Client: The target is a bacterial protein, the putative Se/S carrier protein-like domain-containing protein.

Target sequence: MVREGERVAIFNSIHRVMKAEKLLKGQGMVILLIPAPRDLHADCGLAIRYASADAVAVESSLREADLEPEEIHEKTAVGYSRLP

Starting nanobody: EVQLVESGGGLVQPGGSLRLSCAASGFTFSKSPLSWVRQAPGKGLEWIGRIYLGDITDYNPSLKSLVTISRDNSKNTLYLQMNSLRAEDTATYYCATTLVDYELEEFKEYWGQGTTVTVSS

Predicted complex (target, then binder):
């Protein structure tokens, strides 16, 4: 499902991921709410998927709203790579 | 049916300015991100920038001082303003959008046919 060149944002609670999804959709960002990929061992079962091309816009919007994700992972040819 | 149609290309002298238009239909224009991309002859695609809801914009840093992306939601039209044009800005210019297909859980990209800009004396 998550494709190479996409990112997954992991949150520490269902409340935070739902707020983030509502914010980003309200801003017209191209995102999907997905089950957290099993490989990422997320605390809540949901994550936000978006293209790496939209990362600047998505991630700055989350930061400005105090909804920074706990983890961001990028899907590569060999799996997920955690970003700082 | 999603449609994007670019217009406004043509021949322009170096140092000149040009505004391109992209007429859109078949999707909710005001709530969708819209991009400009160009391809110079014999080169790969070069991303110019993207505009989001609330006119949040993200530009290719190397082009940021030369271009302005805007839109008019009442006309379903995306614009690219280009200034101080140079020979290397000769390219076919495309508009594009990405929509979510919720049934397939996929991001789907749609492109116009392009409009050609030639910068020559």
């Amino acid at each position: 499902m998550v494709r190479e060149g996409e990112r997954v944002a992991i949150f520490n609670s269902i409340h935070r991921v739902m707020k983030a999804e509502k914010l980003l959709k309200g801003q017209g960002m191209v995102i999907l709410l997905i089950p957290a990929p099993r490989d990422l061992h997320a605390d809540c079962g949901l994550a936000i998927r978006y293209a790496s091309a939209d990362a600047v816009a998505v991630e700055s919007s989350l930061r400005e709203a105090d909804l920074e994700p706990e983890e961001i992972h990028e899907k590569t040819a060999v799996g997920y790579s955690r970003l700082p | 049916e999603v449609q994007l149609v670019e217009s406004g290309g043509g021949l322009v002298q170096p140092g000149g300015s040009l505004r391109l238009s992209c007429a859109a239909s078949g999707f909710t224009f005001s709530k969708s991100p819209l991009s400009w991309v160009r391809q110079a002859p014999g080169k790969g695609l070069e991303w110019i920038g993207r505009i989001y809801l609330g006119d949040i914009t993200d530009y290719n840093p190397s082009l940021k001082s030369l271009v302005t992306i805007s839109r008019d939601n009442s006309k379903n039209t995306l614009y690219l303003q280009m200034n101080s044009l140079r020979a290397e800005d000769t390219a076919t210019y495309y508009c594009a959008t990405t929509l979510v297909d919720y049934e397939l859980e996929e991001f789907k990209e749609y492109w116009g046919q392009g409009t050609t800009v030639t910068v020559s004396s």

All structures and outcomes here are computed predictions, not laboratory measurements.

What does P33M do in the binder's CDR1?

Consultant: It ranks far lower. Pro33 rests against Val30 in a target loop, whereas the methionine variant has no reliable placement. The longer side chain may not fit.

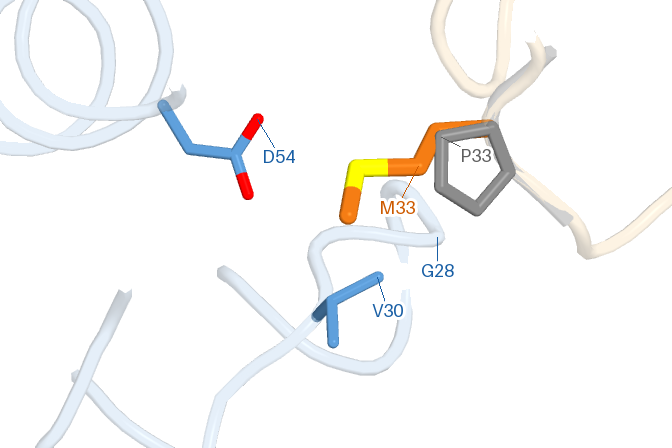
P33M overlaid on the earlier pose, with the old side chain gray, the new one orange, and target Gly28, Val30 and Asp54 blue. Throughout, dashed lines are the polar contacts of just the one model drawn; only those that persist from model to model count as bonds in the text.

Client: And Y52I, in CDR2?

Consultant: That comes out behind in the prediction. Tyr52 lies against target Met29, Asp54 and Ala57 and hydrogen bonds to Asp54. Isoleucine, lacking both ring and hydroxyl, holds no lasting contact.

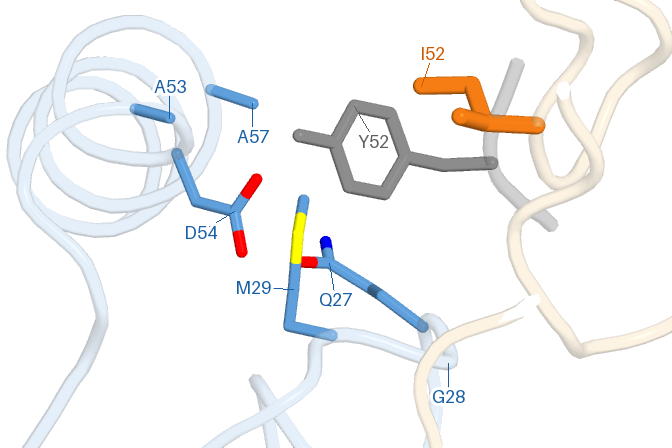
Y52I beside target Met29, Asp54 and Ala57.

Client: How about F107Y, in CDR3?

Consultant: It is expected to reduce affinity sharply. Phe107 nestles among target Glu6, Val30, Ile31, Leu32, Arg49 and Tyr50. With tyrosine the pose becomes uncertain, suggesting that this partly hydrophobic site cannot accommodate an added hydroxyl.

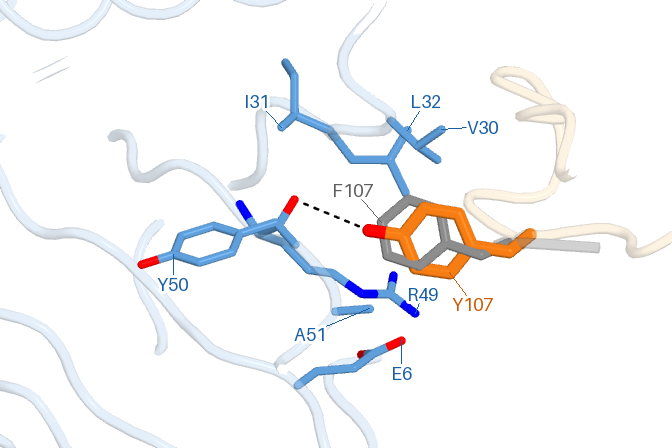
F107Y among target Val30, Ile31, Leu32, Arg49 and Tyr50.

Client: What about Y102D in the same loop?

Consultant: The ranking is essentially unchanged, so the start remains the incumbent. Aspartate gives up Tyr102's packing against target Leu32. Binder Val100 also loses target Val30, and binder Glu105 loses its backbone hydrogen bond to target Arg49. The contacts don't explain why this costs so little.

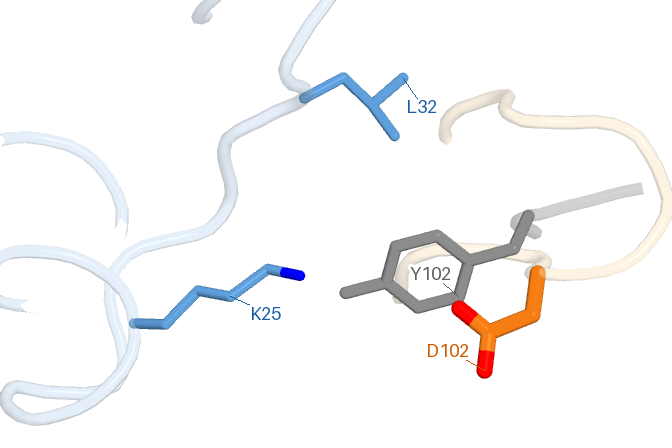
Y102D near target Lys25 and Leu32.

Client: What happens with Y52P and L53H together?

Consultant: The pair ranks lower. Proline loses the tyrosine's contacts. Leu53 leaned on target Gln27; histidine keeps that contact, hydrogen bonds to its backbone and reaches target Met29. Elsewhere, binder Lys31 and Arg50 gain target Gly28 and Ala53 respectively, binder Tyr102 shifts from target Leu32 to Lys25, and binder Glu105 loses its backbone bond. Given Y52I, losing the tyrosine plausibly outweighs the gains, though neither substitution is isolated.

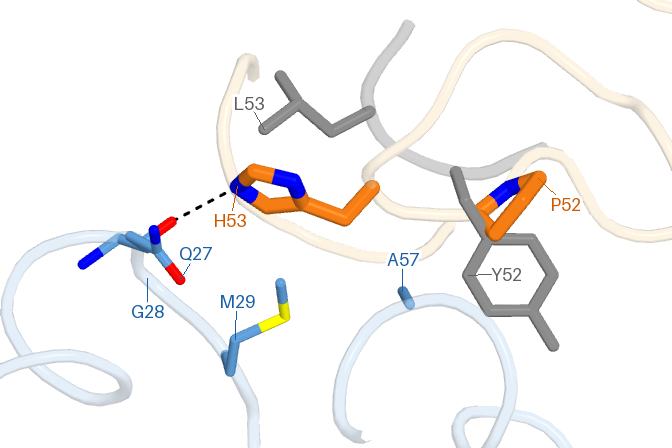
Y52P and L53H near target Gln27, Met29 and Ala57, with the old binder overlaid on the new pose.

Client: And R50Y, in CDR2?

Consultant: It falls far behind in the prediction. Arg50 forms a salt bridge with Asp54 on a target helix. Tyrosine cannot supply that positive charge, and no dependable pose emerges.

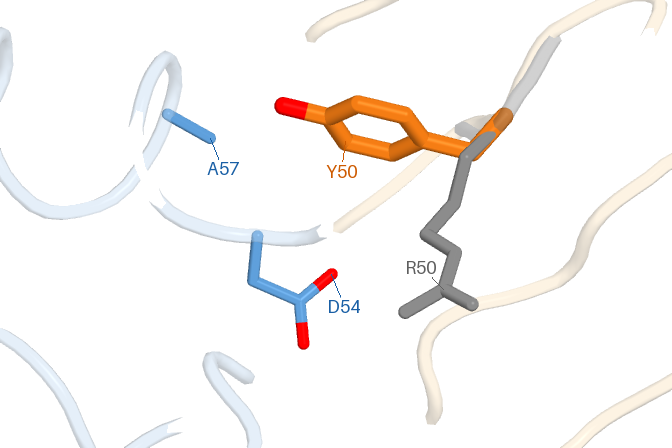
R50Y overlaid on the earlier pose, near target Asp54 and Ala57.

Client: How does Y52N fare?

Consultant: Much lower in the ranking, with no trustworthy placement. Asparagine can hydrogen bond, but is probably too short to replace a ring spanning target Met29, Asp54 and Ala57.

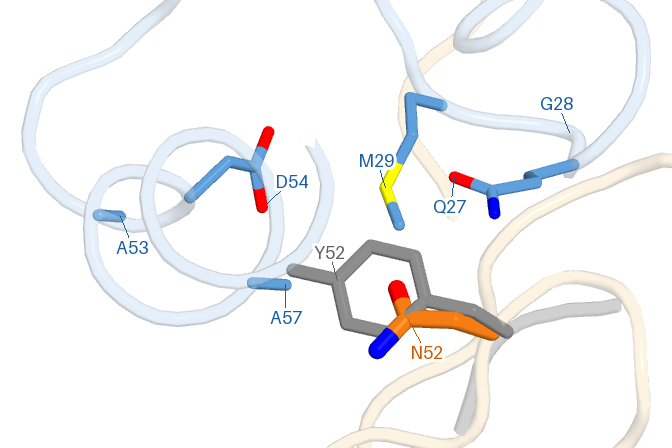
Y52N overlaid on the earlier pose, beside target Met29, Asp54 and Ala57.

Client: This step combines K31S in CDR1 with F107E. What is the result?

Consultant: A large drop in predicted affinity, and the pose is unresolved. Lys31 only grazed target Gly28, while Phe107 had extensive packing. Placing a charge beside target Val30, Ile31 and Leu32 seems the likelier problem, but the two effects aren't separated.

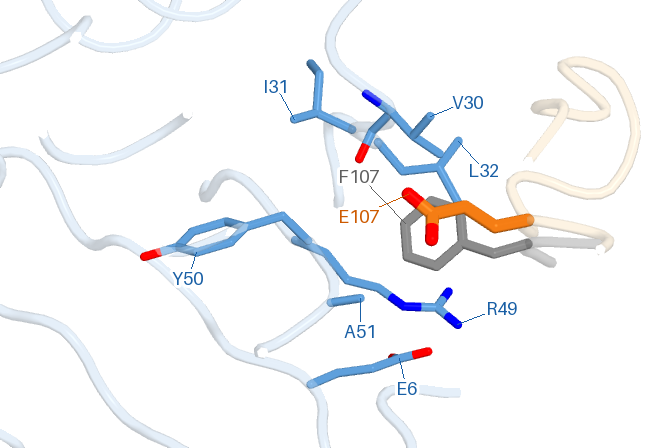
F107E overlaid on the earlier pose, among target Glu6, Val30, Leu32 and Arg49.

Client: And L53E with F107Q?

Consultant: These rank far lower, and the binder cannot be placed with confidence. Polar side chains replace both the leucine against target Gln27 and the phenylalanine against the target's strands. Lost hydrophobic packing is a reasonable explanation, and either substitution could contribute.

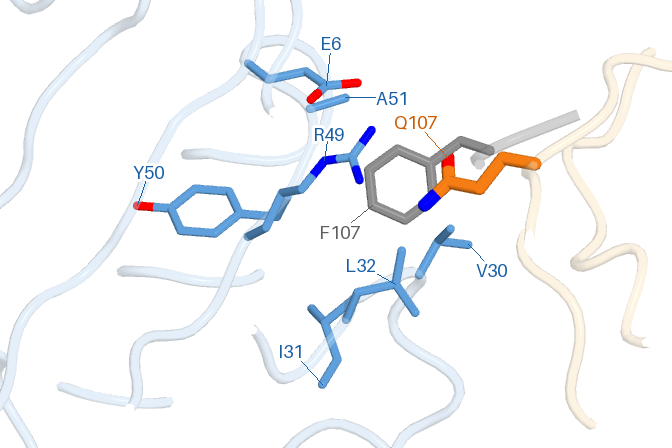
F107Q overlaid on the earlier pose, among target Val30, Leu32, Arg49 and Tyr50.

Client: What does D58V do in CDR2?

Consultant: It comes out ahead in the prediction and becomes the incumbent. Asp58 only brushed target Ala53 and Val56, whereas valine packs against Val56. The benefit could come from that hydrophobic contact or from removing a negative charge in the vicinity of target Asp54.

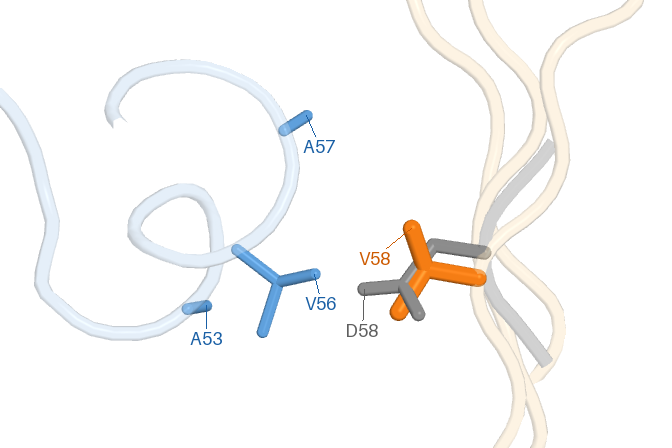
D58V beside target Ala53, Val56 and Ala57.

Client: With Val58 carried forward, what about Y52R and L53N?

Consultant: That variant ranks far below the incumbent. Arginine merely skims target Ala57, losing the tyrosine's packing and hydrogen bond. Asn53 keeps contact with target Gln27 and bonds to its backbone, but as with histidine, this apparently cannot compensate.

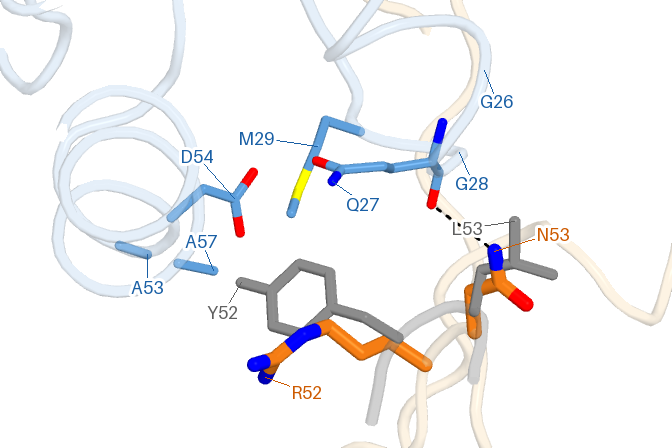
Y52R and L53N near target Gln27, Met29, Asp54 and Ala57.

Client: And R50S?

Consultant: It is expected to reduce affinity. Arg50's packing and salt bridge with target Asp54 vanish, and serine makes no stable contact. Both a small and a large neutral replacement now point to the value of the charge pair.

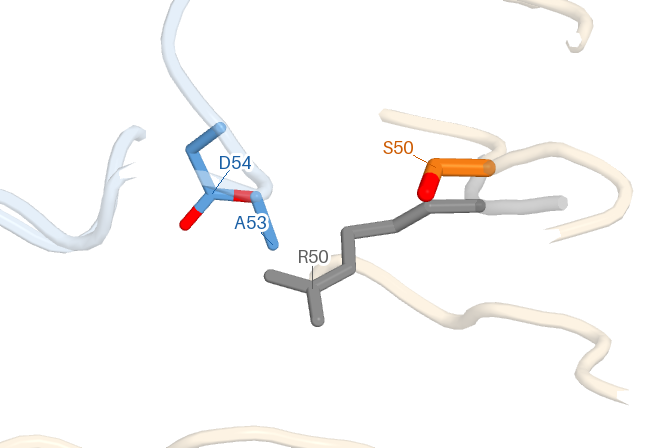
R50S near target Ala53 and Asp54.

Client: What about E103A, in CDR3?

Consultant: It ranks about level and isn't kept. Neither glutamate nor alanine engages the target consistently, so this charge seems to matter little.

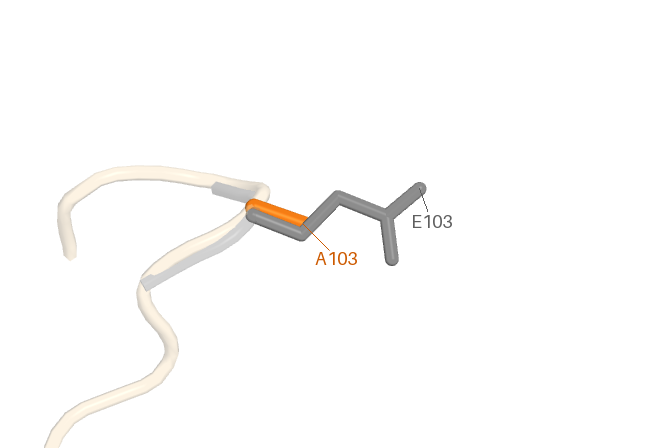
E103A, with no target residue close enough to be drawn.

Client: How do P33A and V58A do together?

Consultant: They rank higher, and both enter the incumbent. Ala33 only brushes target Gly28 and Val30, and Ala58 gives up target Val56. Binder Val100 loses target Val30 too. However, binder Leu53 gains a backbone-to-backbone hydrogen bond with target Gln27, and binder Ile56 settles against target Gln27 and Met29. Smaller side chains may let CDR2 seat more closely, though neither substitution can be credited alone. Valine's contact looks dispensable, so removing aspartate may be what helped earlier.

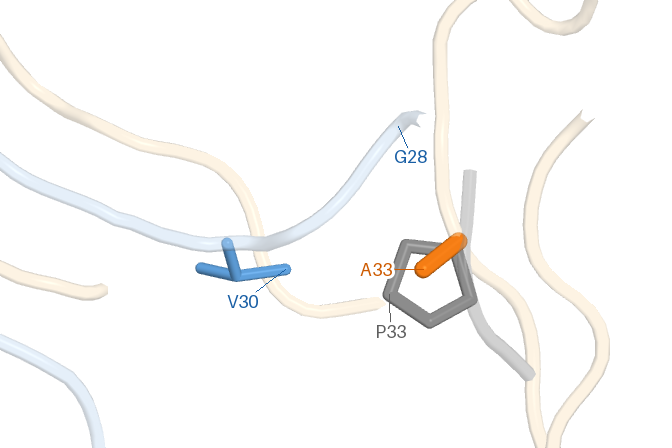
P33A beside target Gly28 and Val30.

Client: And E106D with F107L?

Consultant: The prediction puts them far behind. Asp106 keeps the salt bridges that Glu106 makes with target Arg3 and Arg49. Leu107, though, retains only target Val30 from the ring's partners, and binder Val100 loses target Leu32. That implicates the leucine without isolating it: hydrophobicity alone seems insufficient here.

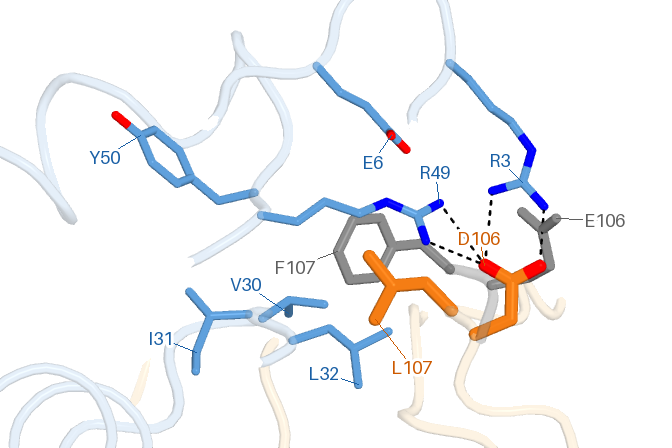
E106D and F107L near target Arg3, Val30, Leu32 and Arg49.

Client: What does V100Y do in CDR3?

Consultant: It ranks far lower. Val100 sits against Leu32 on a target strand, and the tyrosine variant finds no convincing pose. Either its bulk or its hydroxyl could be responsible.

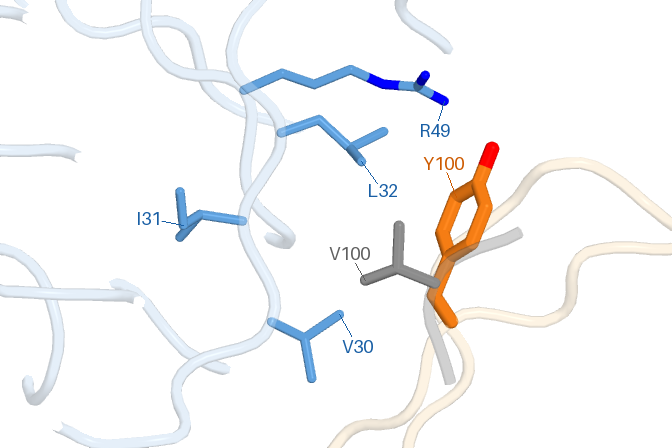
V100Y near target Val30, Ile31, Leu32 and Arg49.

Client: And V100F?

Consultant: This too is expected to reduce affinity greatly. Valine's contact with target Leu32 again gives way to an uncertain pose. Since phenylalanine has no hydroxyl, ring size is the likelier obstacle in both.

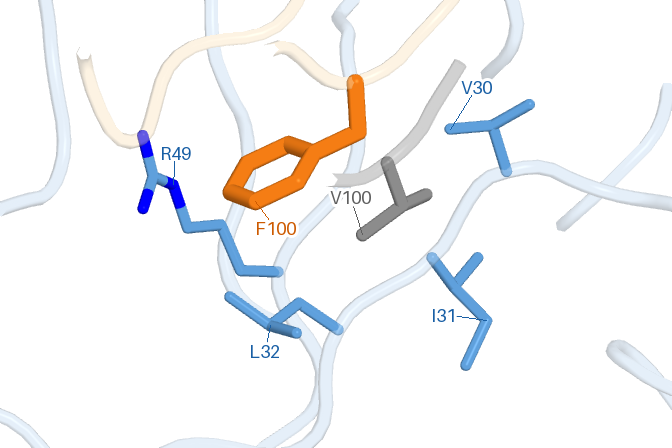
V100F near target Val30, Ile31, Leu32 and Arg49.

Client: What about G54K, in CDR2?

Consultant: It is expected to enhance affinity and becomes the incumbent. Binder Gly54 had no persistent contact, while lysine lightly touches Gly26 and Gln27 at the end of a target helix. A positive charge may suit the exposed carbonyls there, but such faint contacts don't establish the reason.

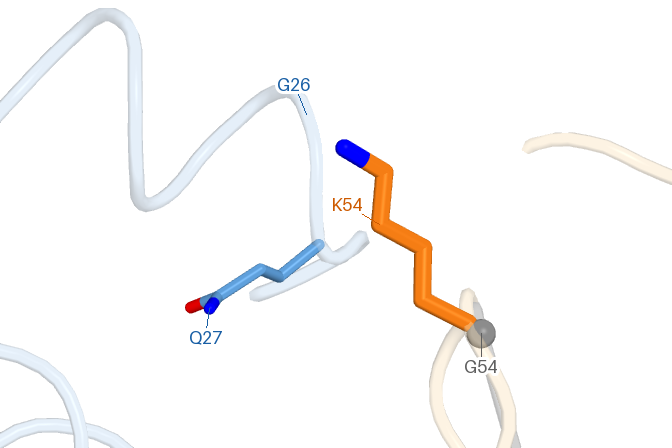
G54K beside target Gly26 and Gln27.

Client: Which design ranks highest overall?

Consultant: The one carrying P33A, G54K and D58A, the last by way of valine. It comes out far ahead of the start, with a confidently predicted interface.

Final sequence: EVQLVESGGGLVQPGGSLRLSCAASGFTFSKSALSWVRQAPGKGLEWIGRIYLKDITAYNPSLKSLVTISRDNSKNTLYLQMNSLRAEDTATYYCATTLVDYELEEFKEYWGQGTTVTVSS

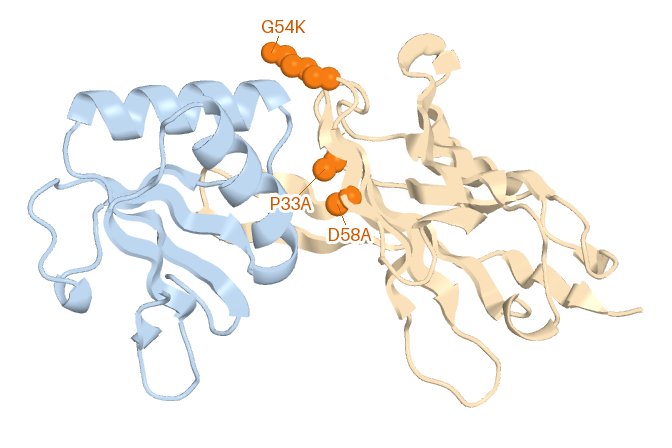
The whole final complex, with the target pale blue, the binder pale orange and the side chains changed by P33A, G54K and D58A as orange spheres.

Client: So what does this target want from a binder?

Consultant: The predictions favor two anchors. In CDR3, it is phenylalanine at 107, lying among target Glu6, Val30, Ile31, Leu32, Arg49 and Tyr50. A compact valine at 100 meets target Leu32, and an acidic residue at 106 pairs with target Arg3. In CDR2, arginine at 50 and tyrosine at 52 converge on target Asp54, supplying charge, a hydrogen bond and aromatic packing, while binder Leu53 and Ile56 cover target Gln27 to Met29.

Around those anchors, the predictions favor alanines at binder positions 33 and 58, taken together, and lysine at 54. Positions 102 and 103 tolerate the substitutions tried. They argue against methionine at 33, aspartate at 58, aromatic rings at 100, a neutral residue at 50, and replacing Tyr52 or Phe107, where even one added hydroxyl on the latter carries a large predicted cost.